# Shaping a nanobody against a DUF507 family protein

The target, a DUF507 family protein from Actinomycetota (possibly one domain of it): MVDEIEEFVRRGKLWNKDDLNELIGRLEAEAEATDDPIPHQLSAPLRALLVRMRIGDVPNRLASDVEGIVYPRLWKVMEAARDGLPDAELRTRIEVFNRRLSRTFAQER

The starting nanobody: QVQLQESGGGLVQAGGSLRLSCAASGSISDINSMGWYRQAPGKQREFVAISREQWSNSAGSVKGRFTISRDNAKNTVYLQMNSLEPEDTAVYYCNVYANGRDYWGQGTQVTVSA

Modelled complex:
Amino acid sequence: MVDEIEEFVRRGKLWNKDDLNELIGRLEAEAEATDDPIPHQLSAPLRALLVRMRIGDVPNRLASDVEGIVYPRLWKVMEAARDGLPDAELRTRIEVFNRRLSRTFAQER
Amino acid sequence: QVQLQESGGGLVQAGGSLRLSCAASGSISDINSMGWYRQAPGKQREFVAISREQWSNSAGSVKGRFTISRDNAKNTVYLQMNSLEPEDTAVYYCNVYANGRDYWGQGTQVTVSA
């Protein structure tokens, strides 16, 4: 999870559907392999975003706003995992990520 | 293709400051990120700071003391290092992801004496 998120953010992989799908797959595989729900909980908002991308439901004018949420919020989750913070803190950061992303699309009419 | 030129390293007393620079030149069409890593003797390379167009972040161990900044007109990233401690002694590496590829600097030595 930590290395995959760092590379994803540093390399700017968000708008490549195959790269985003690969990150989702690695998170889900880690959740299964370690019997840990946290990576799966992180994959859920990413999968929702990937669905929007695949059906063309991300307006171009939102691209900067979506990047401005995804990259910093993924980094915050990665930092918590790298620093060994409690699961409750990881869950909180994932909830903030999901809320901010959902609000961005809800504000679009 | 892309060349990185690092500068600003050296020897400094504890509590002092240094500013590192890394200029990217050559055939540059798309820069996704610029950042700094460091490696002390006998340790693994560790993250120091990253800059993307709309945000930046620093490692917890240097937060508040080190500031990353970027001059997009010059394709140059800076690391302002304040309140330096002996534990900051390391080789500092610039990293640039551009044109779909990673580029790494040769490294610049920073030595902080007690």
């Amino acid at each position: 999870m930590v290395d995959e998120i760092e590379e994803f953010v540093r390399r700017g992989k968000l708008w490549n559907k195959d790269d985003l799908n690969e990150l989702i797959g690695r998170l889900e595989a880690e959740a299964e392999a370690t019997d840990d729900p946290i990576p799966h909980q992180l994959s859920a908002p990413l999968r929702a975003l990937l669905v929007r991308m695949r059906i063309g439901d991300v307006p171009n004018r939102l691209a900067s706003d979506v990047e401005g949420i995804v990259y910093p919020r993924l980094w915050k989750v990665m930092e918590a995992a790298r620093d060994g913070l409690p699961d409750a803190e990881l869950r909180t950061r994932i909830e903030v990520f999901n809320r901010r992303l959902s609000r961005t699309f809800a504000q679009e009419r | 293709q892309v060349q990185l030129q690092e500068s600003g390293g050296g020897l400094v007393q504890a509590g002092g400051s240094l500013r590192l620079s890394c200029a990217a030149s050559g055939s540059i069409s798309d820069i996704n990120s610029m950042g700094w890593y460091r490696q002390a003797p006998g340790k693994q390379r560790e993250f120091v700071a990253i800059s993307r167009e709309q945000w930046s972040n620093s490692a917890g161990s240097v937060k508040g003391r080190f500031t990353i900044s970027r001059d997009n007109a010059k394709n140059t990233v800076y690391l302002q290092m304040n309140s330096l401690e002996p534990e900051d002694t390391a080789v500092y590496y610039c990293n640039v992801y551009a044109n779909g590829r990673d580029y790494w600097g040769q490294g610049t030595q920073v030595t902080v004496s007690a």

The site is mostly helical. One stretch of the target supplies Glu6, Val9, Arg10 and Arg11, followed by Gly12 in a loop. Another supplies Glu67, Gly68, Tyr71, Pro72, Trp75, Lys76, Glu79 and Arg82. Charged side chains thus surround a nonpolar patch formed by Val9, Tyr71, Pro72 and Trp75.

All structures and outcomes here are computed, and none has been tested by experiment. Residues are numbered sequentially along each chain, without an antibody numbering scheme. Each step makes one or two swaps in the incumbent, the best binder so far, and is compared with it.

## Step 1: D102Y

D102Y, in the binder's CDR3, comes out behind in the prediction. Asp102 forms salt bridges with the target's Arg10 and Arg11, whereas the tyrosine variant cannot be placed reliably on the target. A neutral ring offers these arginines no countercharge, which may explain the setback.

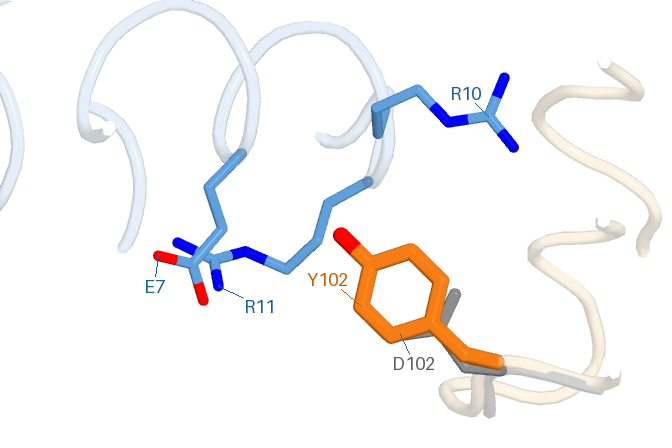
D102Y near the target's Glu7, Arg10 and Arg11, with the old side chain gray, the new one orange and target residues blue. Each close-up shows one of several predicted models, with close polar atoms joined by dashes; only those that persist from model to model count as bonds in the text.

## Step 2: S33P and Y97N

Swapping S33P in CDR1 and Y97N in CDR3 also leaves the design behind. Binder Ser33 rests against the target's Arg10 and hydrogen-bonds to its backbone, while binder Tyr97 lies against Arg11. Proline cannot donate a hydrogen bond, and asparagine lacks tyrosine's broad face. The new pose is uncertain, and either loss could be responsible.

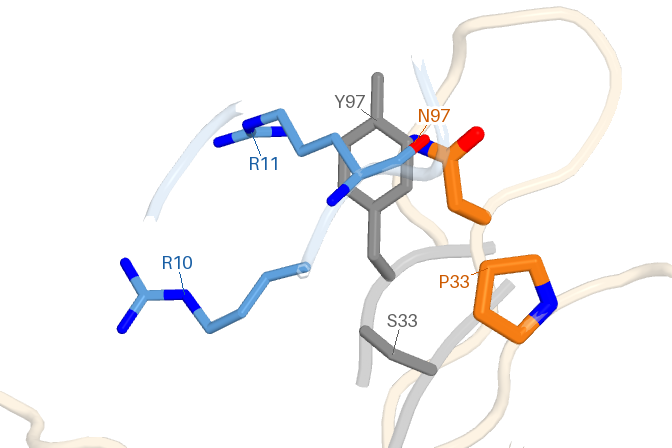
S33P and Y97N beside the target's Arg10 and Arg11.

## Step 3: W55F

With W55F in CDR2, the variant comes out behind the starting design. The binder's Trp55 covers Val9, Pro72 and Trp75 in the target's nonpolar patch. Phenylalanine keeps an aromatic ring but is smaller and lacks the indole NH. No dependable pose emerges, so the contacts cannot explain the result.

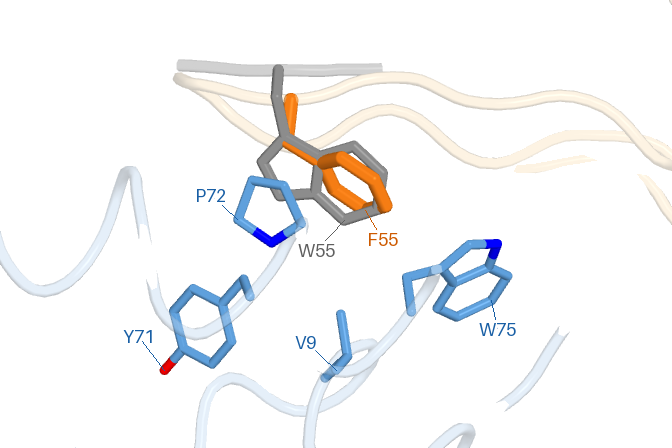
W55F with the target's Val9, Tyr71, Pro72 and Trp75.

## Step 4: R52Y

The prediction puts R52Y, another CDR2 swap, behind. Binder Arg52 hydrogen-bonds to the backbone of the target's Val9 and leans on Tyr71. The variant has no trustworthy placement; perhaps a rigid ring fits poorly where a flexible chain lay.

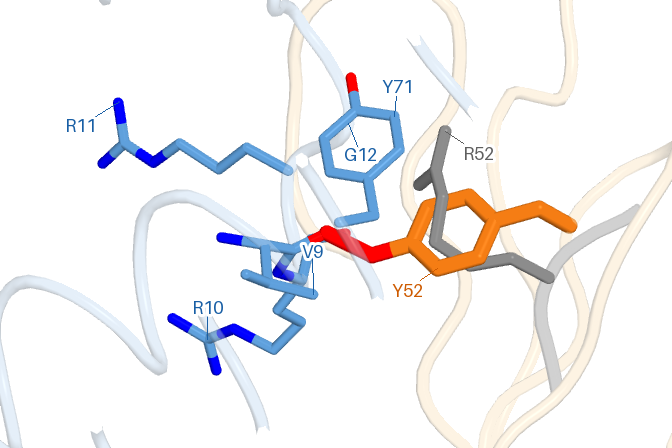
R52Y near target residues Val9, Arg10, Gly12 and Tyr71.

## Step 5: D102Q

D102Q comes out behind, again without a settled pose. Glutamine can hydrogen-bond, but it cannot replace the salt bridges from binder Asp102 to the target's Arg10 and Arg11. Since both an aromatic and a polar neutral residue fall short, the negative charge itself probably matters.

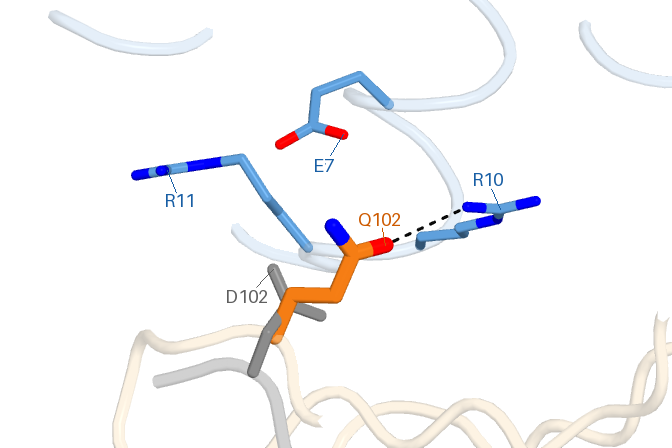
D102Q alongside the target's Glu7, Arg10 and Arg11.

## Step 6: R52P and W55I

Together, R52P and W55I fall behind in the prediction. Proline lacks the reach that takes binder Arg52 to the target's Val9 and Tyr71, and it constrains the CDR2 backbone. Isoleucine offers less surface than tryptophan to Val9, Pro72 and Trp75. The model is unsure where this variant sits, and the two effects cannot be separated.

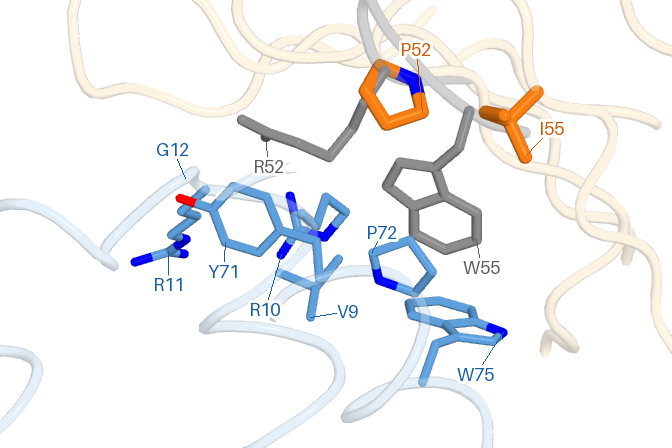
R52P and W55I, overlaid on the earlier design's pose, with the target's Val9, Tyr71, Pro72 and Trp75.

## Step 7: N32Y and W55L

The pair N32Y and W55L comes out behind too. In CDR1, binder Asn32 touches the target's Arg11, and tyrosine brings much more bulk to that spot. Leucine keeps position 55 hydrophobic but takes away the flat ring from the nonpolar patch. Either could contribute, and there is no reliable complex to inspect.

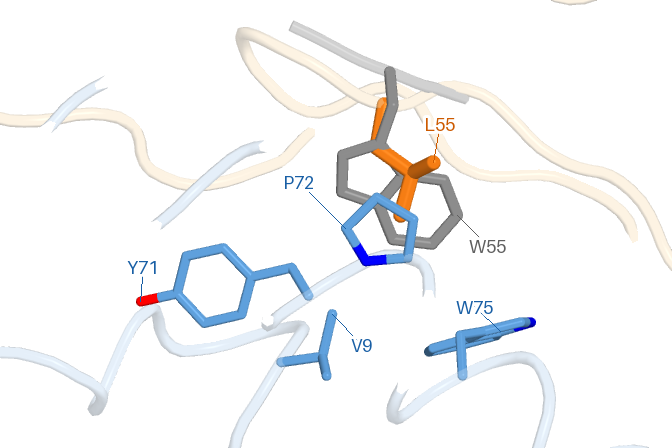
W55L, superimposed on the earlier design's pose, near the target's Val9, Tyr71, Pro72 and Trp75.

## Step 8: R52G

R52G lands behind the incumbent. Glycine removes the whole side chain that reaches the target's Val9 backbone and Tyr71, and it loosens the binder's loop. The pose is unresolved, so empty space and added flexibility are both only possible explanations.

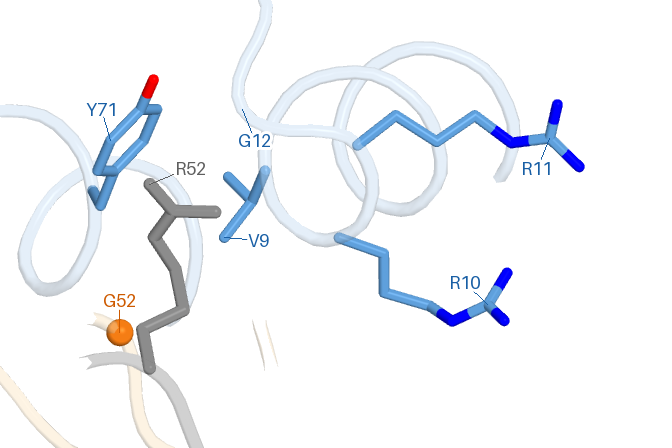
R52G with the target's Val9, Arg10, Gly12 and Tyr71.

## Step 9: R52A

R52A likewise comes out behind, with no convincing placement. Alanine has a more restrained backbone than glycine, yet its methyl group is far too short to stand in for arginine against the target's Val9 and Tyr71. This suggests that lost reach is the shared problem.

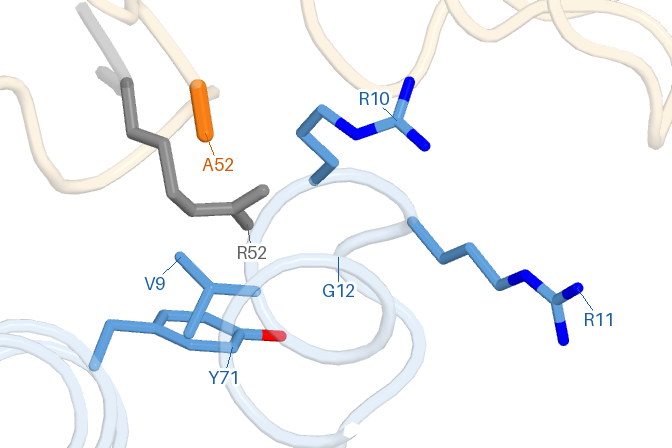
R52A near Val9, Arg10, Gly12 and Tyr71 of the target.

## Step 10: N32T and N57E

Combining N32T in CDR1 with N57E in CDR2 brings the design far ahead in the prediction. Binder Thr32 touches the target's Arg11, as asparagine did. At position 57, asparagine lay against the target's Trp75 and hydrogen-bonded to Glu79. Glutamate keeps the Trp75 contact and trades that hydrogen bond for a salt bridge with Lys76, although it sits near the like charge of Glu79.

Elsewhere, binder Asn95 now presses against the target's Arg10, and binder Asp102 comes near the negatively charged Glu7. The new salt bridge is a plausible source of the gain, but neither swap is tested alone. Both enter the new incumbent.

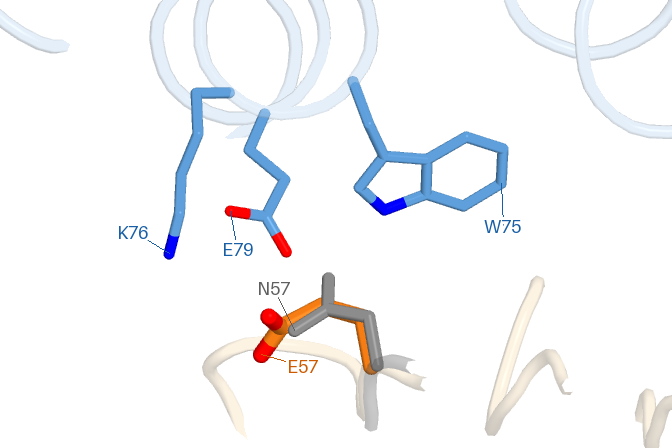
N57E with the target's Trp75, Lys76 and Glu79.

## Step 11: S33Y

S33Y comes out far behind. The binder's small Ser33 fits close enough to the target's Arg10 to hydrogen-bond with its backbone. Tyrosine also has a hydroxyl, but holds it at the far end of a large ring. Crowding is a reasonable guess, though the variant's pose is too uncertain to show it.

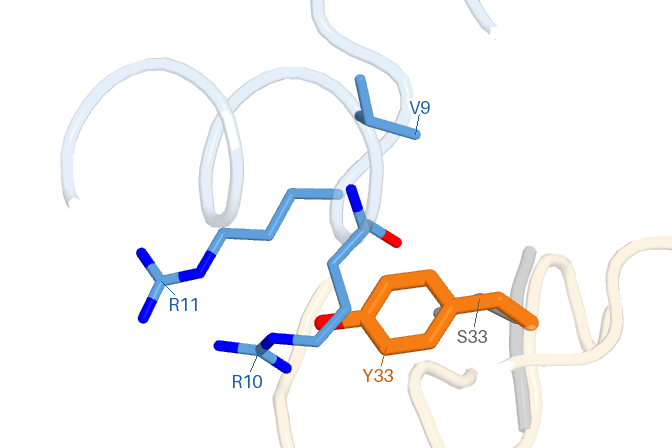
S33Y, placed on the earlier design's pose, beside the target's Val9, Arg10 and Arg11.

## Step 12: W55F

Made in the current incumbent, W55F comes out ahead and is kept. Binder Phe55 retains tryptophan's contacts with the target's Val9, Pro72 and Trp75, and also meets Tyr71. Other binder residues gain contacts too: framework Phe47 with the target's Arg82, Arg52 with Val9, and Gln54 with Gly68. The smaller ring may let CDR2 settle more closely.

This same swap fell behind in step 3, before Thr32 and Glu57 were present. The value of a swap can depend on the rest of the binder.

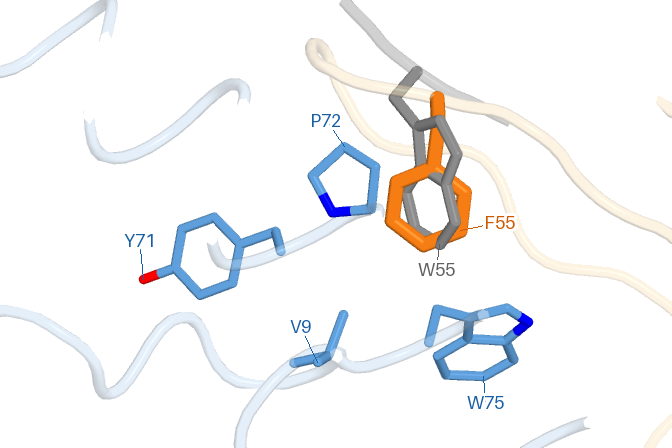
W55F among the target's Val9, Tyr71, Pro72 and Trp75.

## Step 13: F55W and E57D

F55W with E57D slips behind in the prediction. The restored tryptophan still touches the target's Val9, Pro72 and Trp75, but misses Tyr71. Binder Asp57, like the glutamate it replaces, lies against Trp75 and near Glu79, and it adds a hydrogen bond to Trp75.

Meanwhile, binder Arg52 loses its packing against Val9, and binder Gln54 loses Gly68 and Pro72. This largely undoes the gains of step 12 and is consistent with the larger ring holding the loop away, although the shorter acid may also play a part.

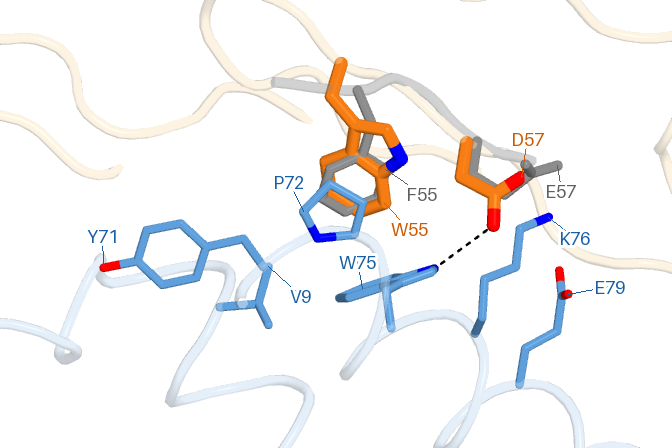
F55W and E57D with the target's Val9, Tyr71, Pro72, Trp75, Lys76 and Glu79.

## Step 14: N95D and D102Y

The CDR3 swaps N95D and D102Y leave the variant far behind. In the incumbent, binder Asn95 hydrogen-bonds to the target's Arg10, and Asp102 pairs with Arg10 and Arg11. The swaps in effect move the negative charge to position 95, and no reliable pose results. An acid there apparently cannot make up for losing Asp102, though N95D alone remains untested.

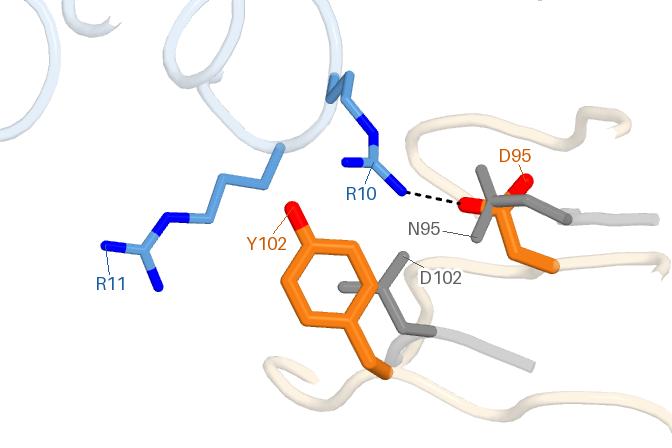
N95D and D102Y near the target's Arg10 and Arg11.

## Step 15: S58R

S58R, in CDR2, comes out far behind in the prediction. Binder Ser58 only grazes the target's Glu79, and arginine does no more, forming no salt bridge despite its opposite charge. Binder Gln54 gains a hydrogen bond to the target's Ser64 but loses Gly68 and Pro72, and binder Phe47 loses Arg82. The harm may come from a shift in how the binder sits, since the local contact does not explain it.

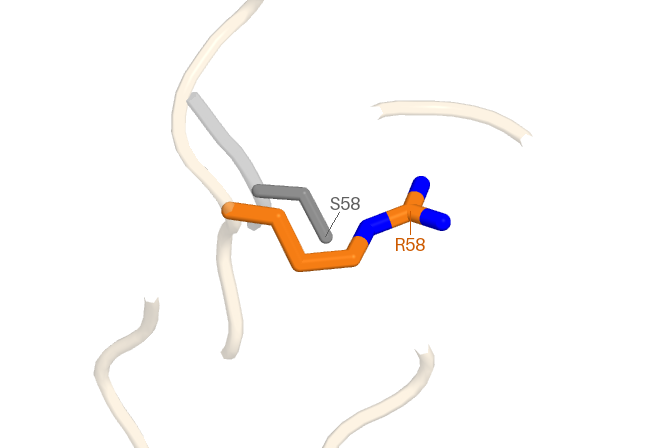
S58R, with no target residue close enough to be drawn.

## Step 16: R52M

R52M moves the design ahead and joins the incumbent. Binder Met52 gives up arginine's hydrogen bond to the backbone of the target's Val9, but still nestles against Val9 and Tyr71. Methionine is long and flexible, and it brings no charge to this nonpolar patch.

Together with the tyrosine, proline, glycine and alanine variants, this suggests that reach and pliable packing matter more here than the hydrogen bond. Those variants were made in the starting design, however, so the comparison is imperfect.

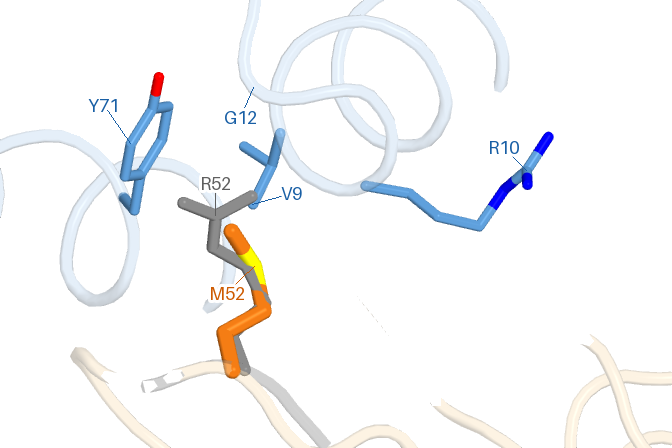
R52M with the target's Val9, Arg10, Gly12 and Tyr71.

## Step 17: F55K and Y97M

With F55K and Y97M, the design comes out far behind. Lysine puts a charge where binder Phe55 covers the target's Val9, Tyr71, Pro72 and Trp75, and burying a charge is usually costly. Methionine removes the ring that binder Tyr97 lays against Arg11. The model cannot place this variant with confidence, and the blame cannot be divided.

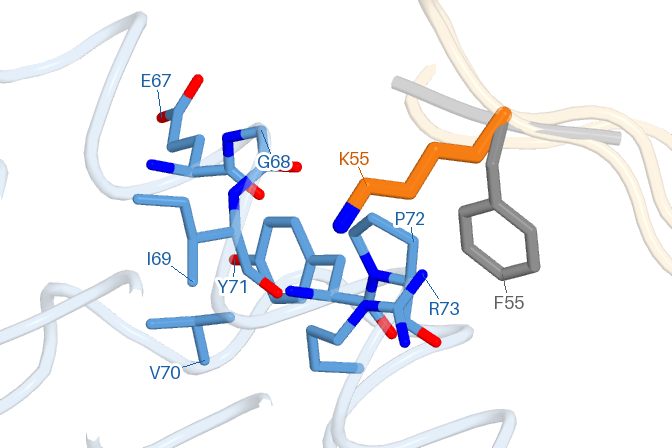
F55K, overlaid on the earlier design's pose, near the target's Glu67, Gly68, Tyr71 and Pro72.

## What this target wants from a binder

The best design overall is the incumbent from step 16: QVQLQESGGGLVQAGGSLRLSCAASGSISDITSMGWYRQAPGKQREFVAISMEQFSESAGSVKGRFTISRDNAKNTVYLQMNSLEPEDTAVYYCNVYANGRDYWGQGTQVTVSA

It carries N32T, R52M, W55F and N57E, and comes out far ahead of the start, with a confidently predicted interface.

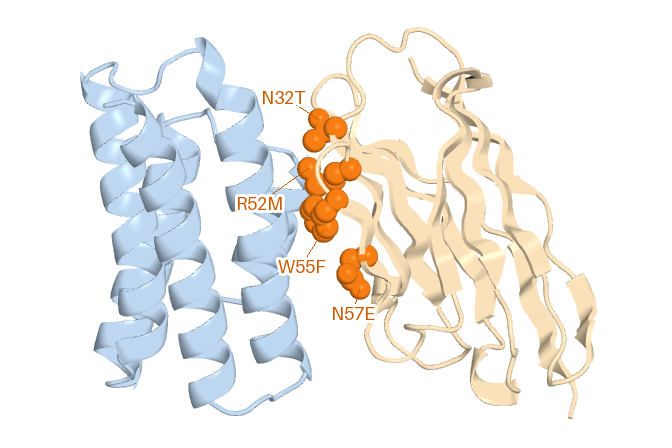
The whole final complex, with the target pale blue, the binder pale orange and the side chains that differ from the start as orange spheres.

Around the target's Arg10 and Arg11, the predictions favor an acid at binder position 102 and a small serine at 33 that can reach the Arg10 backbone. Binder Thr32, Asn95 and Tyr97 complete this region, though those positions were only varied in paired swaps.

On the nonpolar patch, they favor a long, flexible, uncharged side chain at binder position 52 and an aromatic ring at 55, with phenylalanine preferred once Thr32 and Glu57 are present. Binder Glu57 lies against the target's Trp75 and pairs with Lys76 in the final model, although that salt bridge does not appear in every model along the way.

Several untested binder positions support the modelled interface. Tyr37 hydrogen-bonds to the target's Glu6, Phe47 and Ile50 meet Trp75, Gln54 hydrogen-bonds to Glu67, and Lys63 forms a salt bridge with Glu79.

The predictions argue against neutralizing binder position 102, putting a bulky ring at 33, placing a short or rigid residue at 52, or introducing arginine at 58. With less certainty, because the evidence comes from paired swaps, they also discourage giving up the aromatic rings at 55 and 97.